Scientist: The target is a DUF5655 domain-containing protein: MPWTCPKCKRPFKHKHQAHSCVTVTVDSHFDGKNIEVRKTYDALMKRIKKFGAFNISPAIGSIMVTREGTFLAIKAKREWLDIEFLLNRELNDFRIHKTFWATKSRCAHFIRLETPDDVDDQLLLWLKESYHTYQSPQTENRKP

The starting binder is a nanobody: EVQLVESGGGLVQAGGSLRLSCVASGIISSSPVLAWYRQPPGNERDWVATIYFDLTDYADSVKGRFTVSRDNAKNTLYLQMNSLEPEDTATYYCWDFYEEIWGQGTLVTVSS

In silico complex, binder last:
Amino acid sequence: MPWTCPKCKRPFKHKHQAHSCVTVTVDSHFDGKNIEVRKTYDALMKRIKKFGAFNISPAIGSIMVTREGTFLAIKAKREWLDIEFLLNRELNDFRIHKTFWATKSRCAHFIRLETPDDVDDQLLLWLKESYHTYQSPQTENRKP
Amino acid sequence: EVQLVESGGGLVQAGGSLRLSCVASGIISSSPVLAWYRQPPGNERDWVATIYFDLTDYADSVKGRFTVSRDNAKNTLYLQMNSLEPEDTATYYCWDFYEEIWGQGTLVTVSS
């Protein structure tokens, strides 16, 4: 087993491997951001907690929310929260900032949330759909 | 503003291997959706591979020979290119779907 840095908690192949040792936590993603952004994140997490089991994995640029794979990615911006999720279909809704077919059957959706009120029932239905439709990367292929 | 910087290109003999890197610089904003494209001389930019969350996808022409991966700790996207053919000669670009930005490119030349 390689080495996990005790400071940043990232795994590496070699003990004491040189790296950019950035401590990344959920809390650190909100440093220097408008308080509404953290409140929106907290509201979102409170609502999706009811879907079932999942893990929260903060990475350097986003917070990954995973069941067997990632069903929701969260980016804290200075004034808003950007979220991304996968469905087996493309939504046609004005709330969707953009879409992108990540694989032949999985479409990524991008939504900007500015306040906790933006975490509404419709969004939760879409995220619950994403939570239940994860498909292994080994069985997915994207076509140009 | 995020900038993408590709590196690792160069001249290689057919059958050889290269590993390309794409590093975000400036204000770092990791995107879960990153891709490699290539532009052969005198041609349009063609899609090569995409990484999105835990998912990867490849153009048919590179499947089985190229592998895309990422190191989120370094905010770096990689393209491992094996069994290179002269038809793989191109300038390779990385693309961030969220920020909608290109890197400046790195030239790969595969000689026969």

How does it sit on the target?

Colleague: The predictions can't place it reliably. All structures here are computed, and the binding outcomes are judged from their interfaces rather than measured. Numbering runs sequentially along each chain, without an antibody scheme.

Scientist: What do the binder mutations p.Phe53Asn and p.Asp54Tyr do in its CDR2 loop?

Colleague: Without a starting pose, the original residues have no contacts to compare. This design is predicted to bind more weakly, and it too is unplaced, leaving the cause unclear.

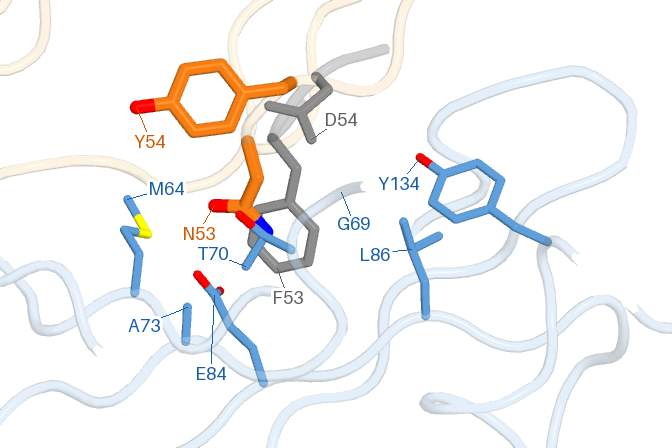
Mutations p.Phe53Asn and p.Asp54Tyr near target Met64, Thr70 and Leu86, with old side chains gray, new ones orange and target residues blue. In every panel, a dashed line is a polar contact in that particular model; some don't hold up in repeat predictions, and the text doesn't count them.

Scientist: And p.Asp54Ile with p.Phe97Leu in CDR3?

Colleague: Weaker binding is predicted. No dependable pose emerges to show what these aliphatic side chains do.

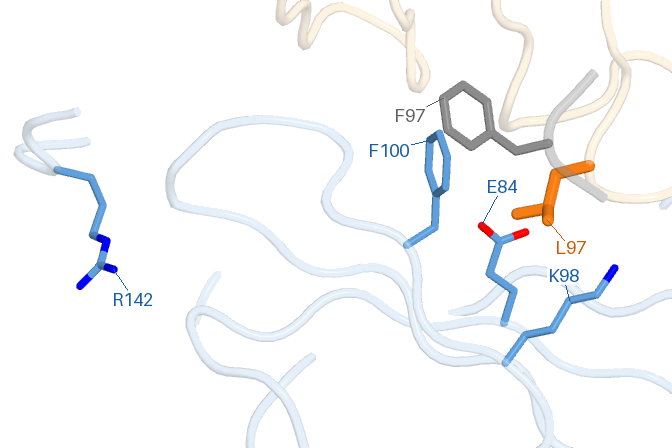
Mutation p.Phe97Leu near target Lys98 and Phe100.

Scientist: What about p.Asp54Glu with CDR3's p.Tyr98Phe?

Colleague: Predicted binding stays about level. Lengthening the acid and removing a hydroxyl leaves the placement unresolved.

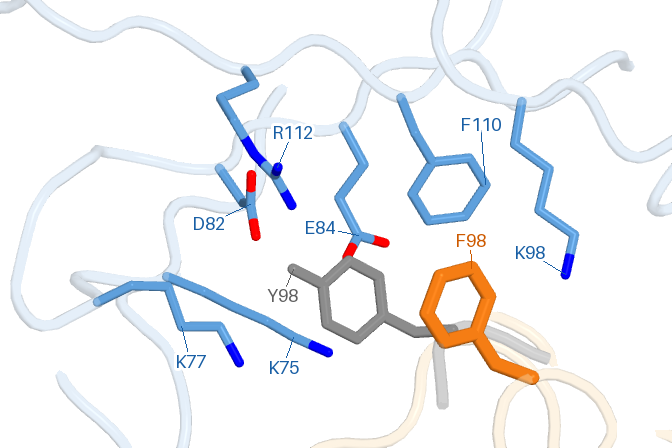
Mutation p.Tyr98Phe near target Lys98 and Phe110.

Scientist: Suppose p.Val33Leu in CDR1 joins p.Phe53Arg, p.Tyr98Gly and p.Glu99Arg?

Colleague: That design is predicted to bind more weakly. It loses two aromatic rings and gains positive charge, but no trustworthy pose tells us which matters.

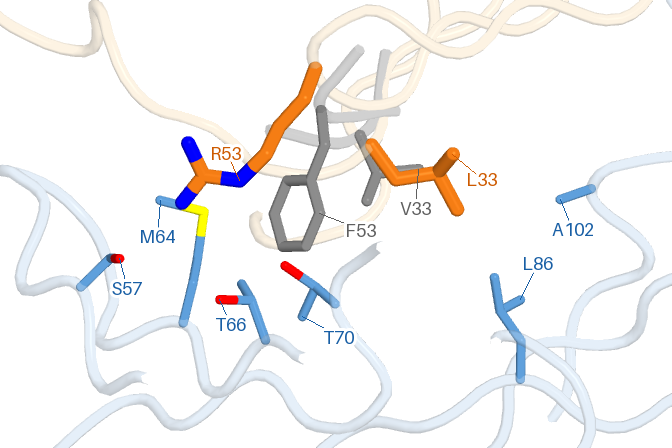
Mutations p.Phe53Arg and p.Val33Leu near target Met64 and Leu86, with the old binder overlaid on the new pose.

Scientist: How about CDR2's p.Thr50Arg with p.Tyr98Phe?

Colleague: Computed binding is about the same, so neither is kept. There is a pose, though: binder Phe98 rests against target Lys98, Phe100 and Phe110, while binder Arg50 grazes target Ala102.

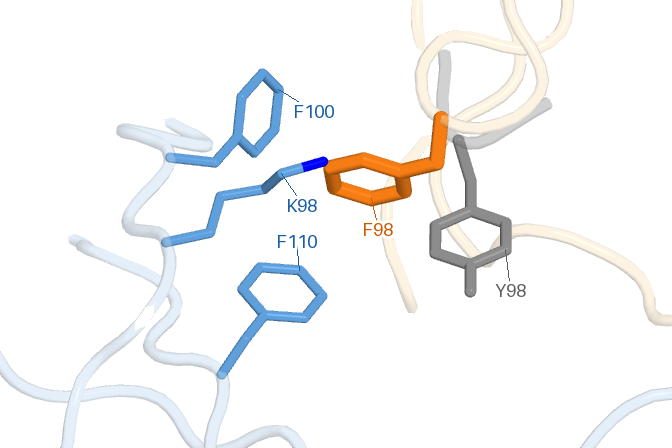
Mutation p.Tyr98Phe near target Lys98, Phe100 and Phe110, with the old binder overlaid on the new pose.

Scientist: And p.Tyr52Met with p.Phe53His in CDR2?

Colleague: Little changes in predicted binding, and the binder's position is uncertain.

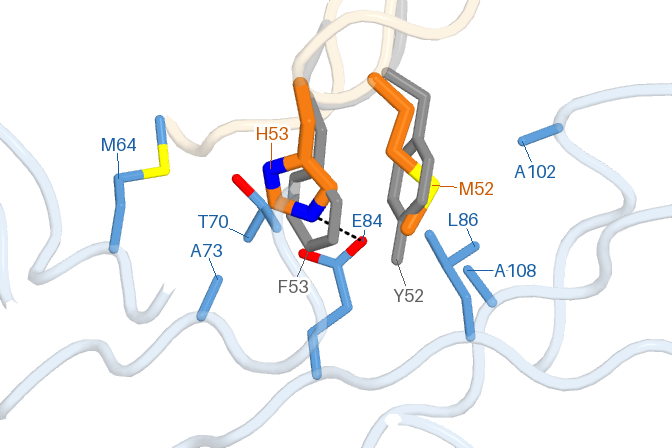
Mutations p.Tyr52Met and p.Phe53His near target Glu84 and Leu86.

Scientist: What of p.Thr56Asn in CDR2 and p.Glu99Phe in CDR3?

Colleague: The pair is predicted to bind more weakly, with no reliable contacts to explain why.

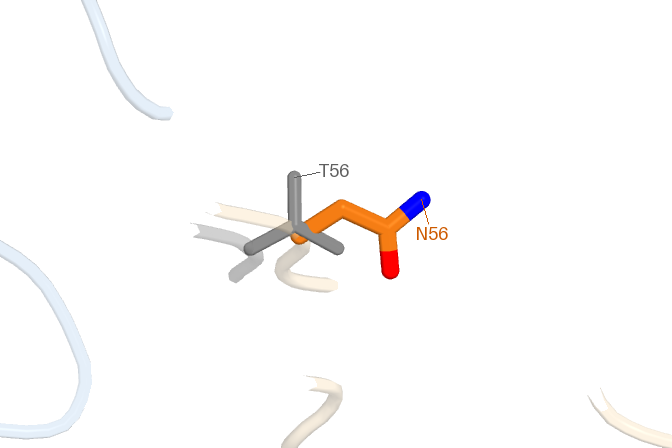
Mutation p.Thr56Asn, with no target residue close enough to draw.

Scientist: What about p.Ser29Thr in CDR1 and p.Asp57Ser in CDR2?

Colleague: Expected binding is similar, so the start remains the working design. Binder Thr29 lies against target Gly61, and binder Ser57 hydrogen-bonds to the target's Ala102 backbone, without evident benefit.

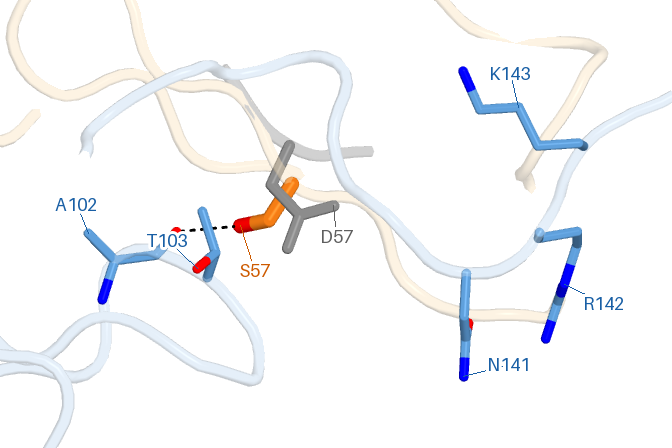
Mutation p.Asp57Ser near target Ala102 and Thr103.

Scientist: And p.Phe53Leu with p.Phe97Tyr?

Colleague: This is predicted to bind more tightly and becomes the working design. Binder Leu53 nestles against target Met64, Thr70 and Leu86, and binder Tyr97 against target Phe100. Leucine may fit that largely hydrophobic patch better than a ring, though neither mutation is isolated.

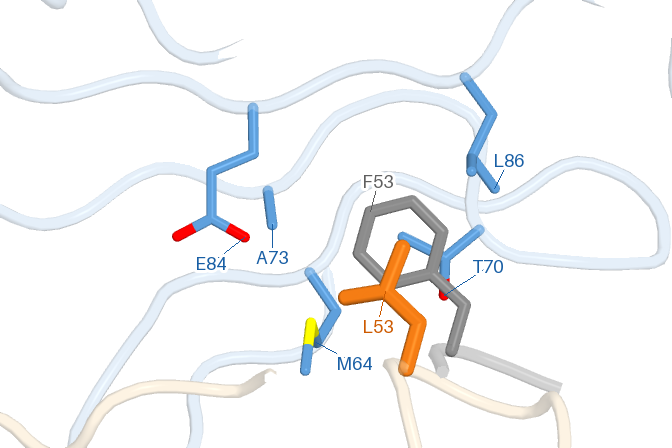
Mutation p.Phe53Leu near target Met64, Thr70 and Leu86.

Scientist: What happens with p.Ser31Tyr, p.Asp54Ser, p.Tyr97Phe and p.Glu100Tyr?

Colleague: Beforehand, CDR1's Ser31 brushes target Lys75, and binder Asp54 contacts target Gly69 and hydrogen-bonds to the Thr70 backbone. In CDR3, Tyr97 meets target Phe100 and Glu100 forms a salt bridge with target Lys98. The design is predicted to bind much more weakly. Its pose becomes uncertain, perhaps because both acids are gone.

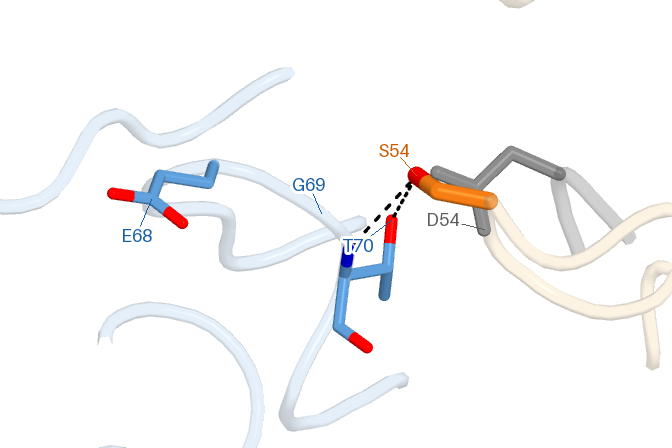
Mutation p.Asp54Ser near target Gly69 and Thr70.

Scientist: And p.Ser29Tyr with p.Tyr98Arg?

Colleague: Binder Ser29 skims target Gly61 and Lys77, while binder Tyr98 hydrogen-bonds to target His97 and leans on Lys98 and Phe110. Predicted binding weakens, and no clear pose remains. Arginine may be unwelcome beside the target's lysine.

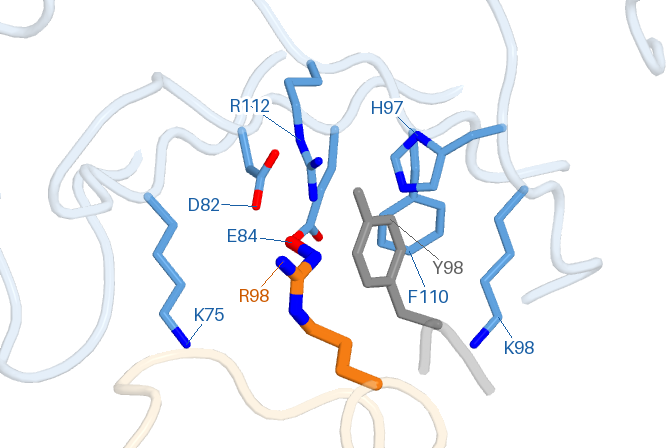
Mutation p.Tyr98Arg near target His97, Lys98 and Phe110.

Scientist: How about CDR1's p.Ser30Thr with p.Tyr97His?

Colleague: Binder Ser30 lightly touches target Gly61 and Lys75, and binder Tyr97 sits on target Phe100. Modelled binding holds steady, so neither is kept. In a shifted pose, binder Thr30 meets target Lys75 and binder His97 retains target Phe100. Binder Tyr98 trades packing on target Lys98 for a hydrogen bond to Asp82, so gains and losses may cancel.

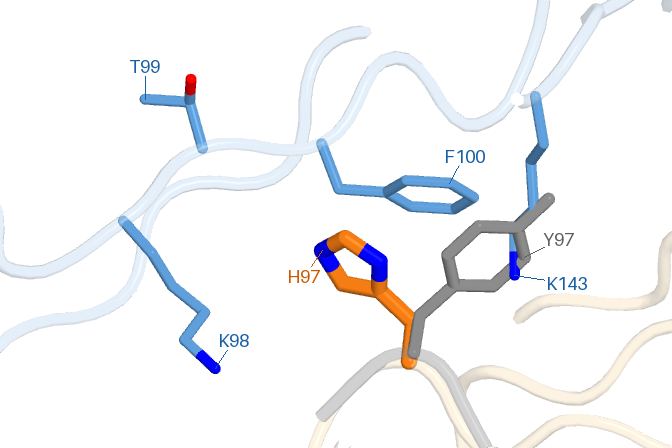
Mutation p.Tyr97His near target Phe100, with the old binder overlaid on the new pose.

Scientist: What do p.Ser29Asp, p.Asp54Glu, p.Tyr97Phe and p.Tyr98Pro do?

Colleague: The old residues touch the target around Gly61, Thr70, Phe100 and Lys98, respectively. This design is predicted to bind more tightly, and all four carry forward. The pose shifts, and binder Asp29 forms a salt bridge with target Lys75, despite the target's Glu84 nearby. Binder Glu54 hydrogen-bonds to both backbone and side chain of target Thr70. Binder Phe97 spreads across target Lys98, Thr99, Phe100 and Phe110, while the binder's Pro98 backbone bonds to target Lys98. Binder Ser30 also gains hydrogen bonds to target Ile60 and Ser62, so the benefit may be shared across the loops.

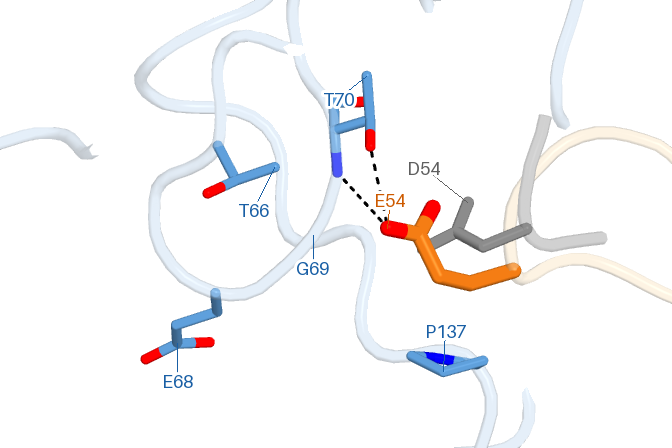
Mutation p.Asp54Glu near target Gly69, Thr70 and Pro137.

Scientist: And p.Ser30Val, p.Glu54Tyr, p.Asp57Ser and p.Phe97Leu?

Colleague: Binder Ser30, Glu54 and Phe97 hold the contacts just described, and binder Asp57 forms a salt bridge with target Lys104. Much weaker binding is predicted. The pose moves, that bridge disappears, and binder Val30 and Tyr54 pack without their predecessors' hydrogen bonds. Binder Leu97 reaches only target Phe100. These losses probably add up.

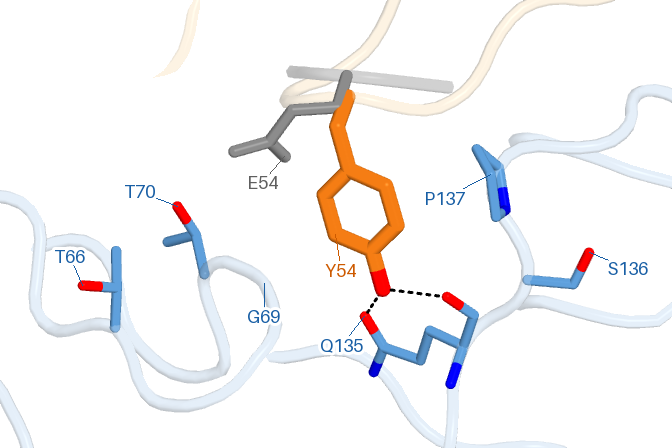
Mutation p.Glu54Tyr near target Gly69, Thr70 and Pro137.

Scientist: What about p.Ser30Asn with p.Glu54Asp?

Colleague: Binder Ser30 bonds to target Ile60 and Ser62, and binder Glu54 to target Thr70. The design is predicted to bind more weakly. Binder Asn30 only grazes the target, Asp54 has no stable contact, and CDR1 loses its bonds to target Lys75. Aspartate reaches target Thr70 in the earlier pose, but may be too short in this one.

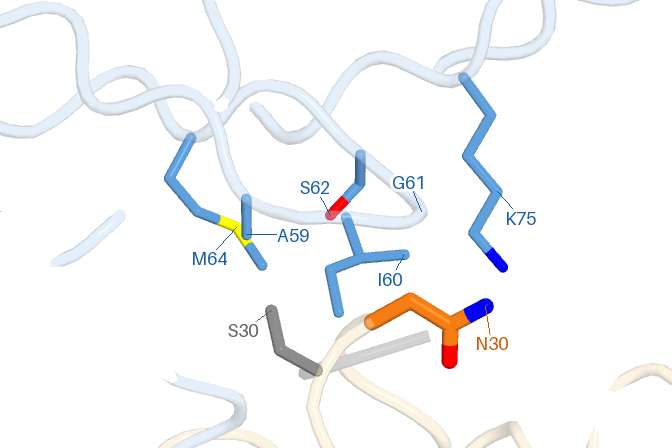
Mutation p.Ser30Asn near target Ile60, Ser62 and Lys75.

Scientist: And p.Ser31Ala with p.Pro32Thr in CDR1?

Colleague: Binder Ser31 touches target Met64 and hydrogen-bonds to Lys75, while binder Pro32 has no consistent partner. Tighter binding is predicted, making this the working design. Binder Ala31 bonds through its backbone to target Lys75, which binder Thr32 just brushes. Binder Asp29 exchanges its salt bridge for contacts with target Ala59 and the Gly61 backbone. Target Ile60 gains packing from binder Ile27 but loses its backbone pairing with binder Ser30. Removing proline may let the loop resettle, though the mutations aren't separated.

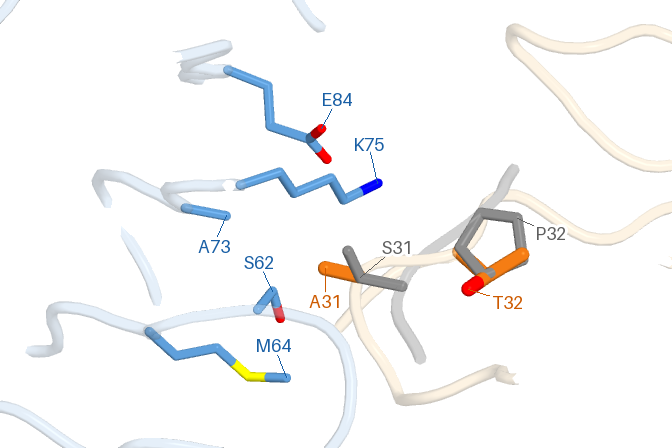
Mutations p.Ser31Ala and p.Pro32Thr near target Met64 and Lys75.

Scientist: What of p.Ile28Thr, p.Ala31Met, p.Leu53Ala and p.Tyr58Phe?

Colleague: Binder Ile28 skims target Ile60, and binder Leu53 covers target Thr70 and Leu86. The binder's Ala31 and Tyr58 backbones bond to target Lys75 and Lys104, respectively. The design is predicted to bind far more weakly. None of the replacements keeps a steady contact. Trimming leucine plausibly costs hydrophobic packing, but the others may contribute.

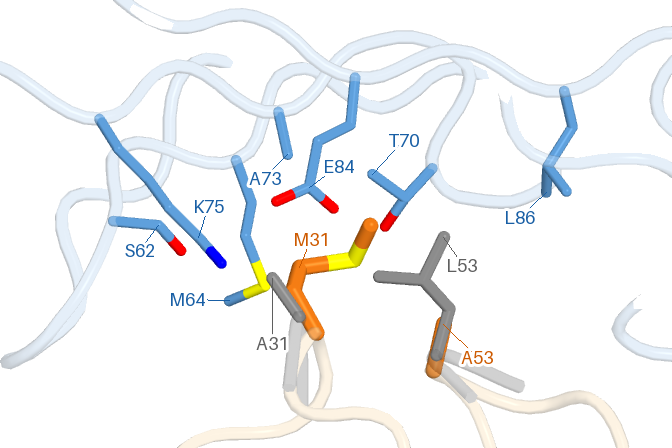
Mutations p.Ala31Met and p.Leu53Ala near target Thr70, Lys75 and Leu86.

Scientist: And p.Ile28Leu with p.Pro98Phe?

Colleague: Binder Ile28 grazes target Ile60, while binder Pro98 bonds to target Lys98 and rests on Phe110. Predicted binding falls sharply. Binder Leu28 and Phe98 keep similar nonpolar contacts, but the backbone bond goes. Binder Trp95 also leaves target Phe100, and binder Asp57 loses its bond to the target's Lys104 backbone. Proline may hold CDR3 in a shape suited to this pose.

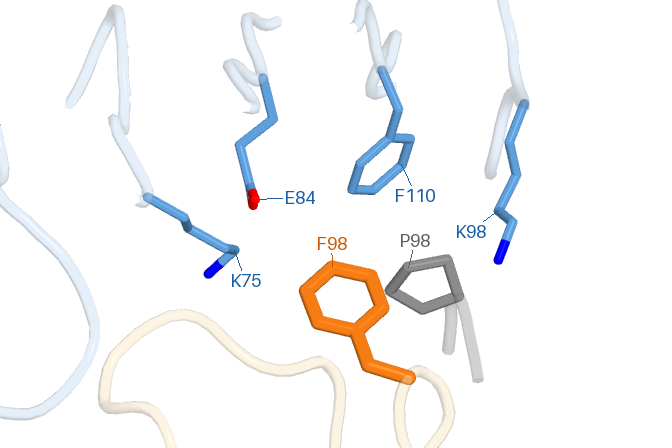
Mutation p.Pro98Phe near target Lys98 and Phe110.

Scientist: Which design comes out best overall?

Colleague: The one carrying p.Ser29Asp, p.Ser31Ala, p.Pro32Thr, p.Phe53Leu, p.Asp54Glu and p.Tyr98Pro. It has a confidently modelled interface and is predicted to bind far more tightly than the start: EVQLVESGGGLVQAGGSLRLSCVASGIIDSATVLAWYRQPPGNERDWVATIYLELTDYADSVKGRFTVSRDNAKNTLYLQMNSLEPEDTATYYCWDFPEEIWGQGTLVTVSS

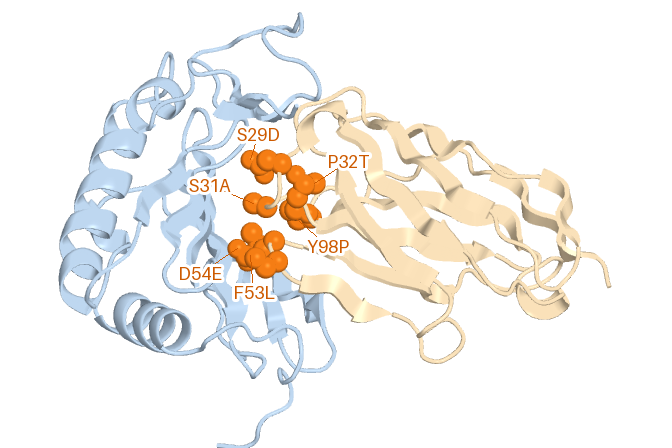
The final complex, with the target pale blue, the binder pale orange and side chains differing from the start as orange spheres.

Scientist: So what does this target want from a binder?

Colleague: The predictions favor hydrophobic cover over its strands. Binder Val33, Thr50, Trp95 and Phe97 gather on target Phe100, while binder Tyr52, Leu53 and Leu55 surround target Leu86, with the tyrosine also hydrogen-bonding to target Glu84.

Around that core, they favor acidic side chains. Binder Asp29 hydrogen-bonds to target Gly61 and Ser62, and binder Glu54 to target Thr70. Binder Asp57 and Glu100 pair with target Lys104 and Lys98, respectively. In the binder's loops, they favor small residues at 30 and 31, threonine at 32 and proline at 98.

They disfavor designs that add bulk at binder position 31, shrink Leu53, replace Pro98 with phenylalanine or strip away those acids. Because the mutations come in groups, each single-position preference remains an inference.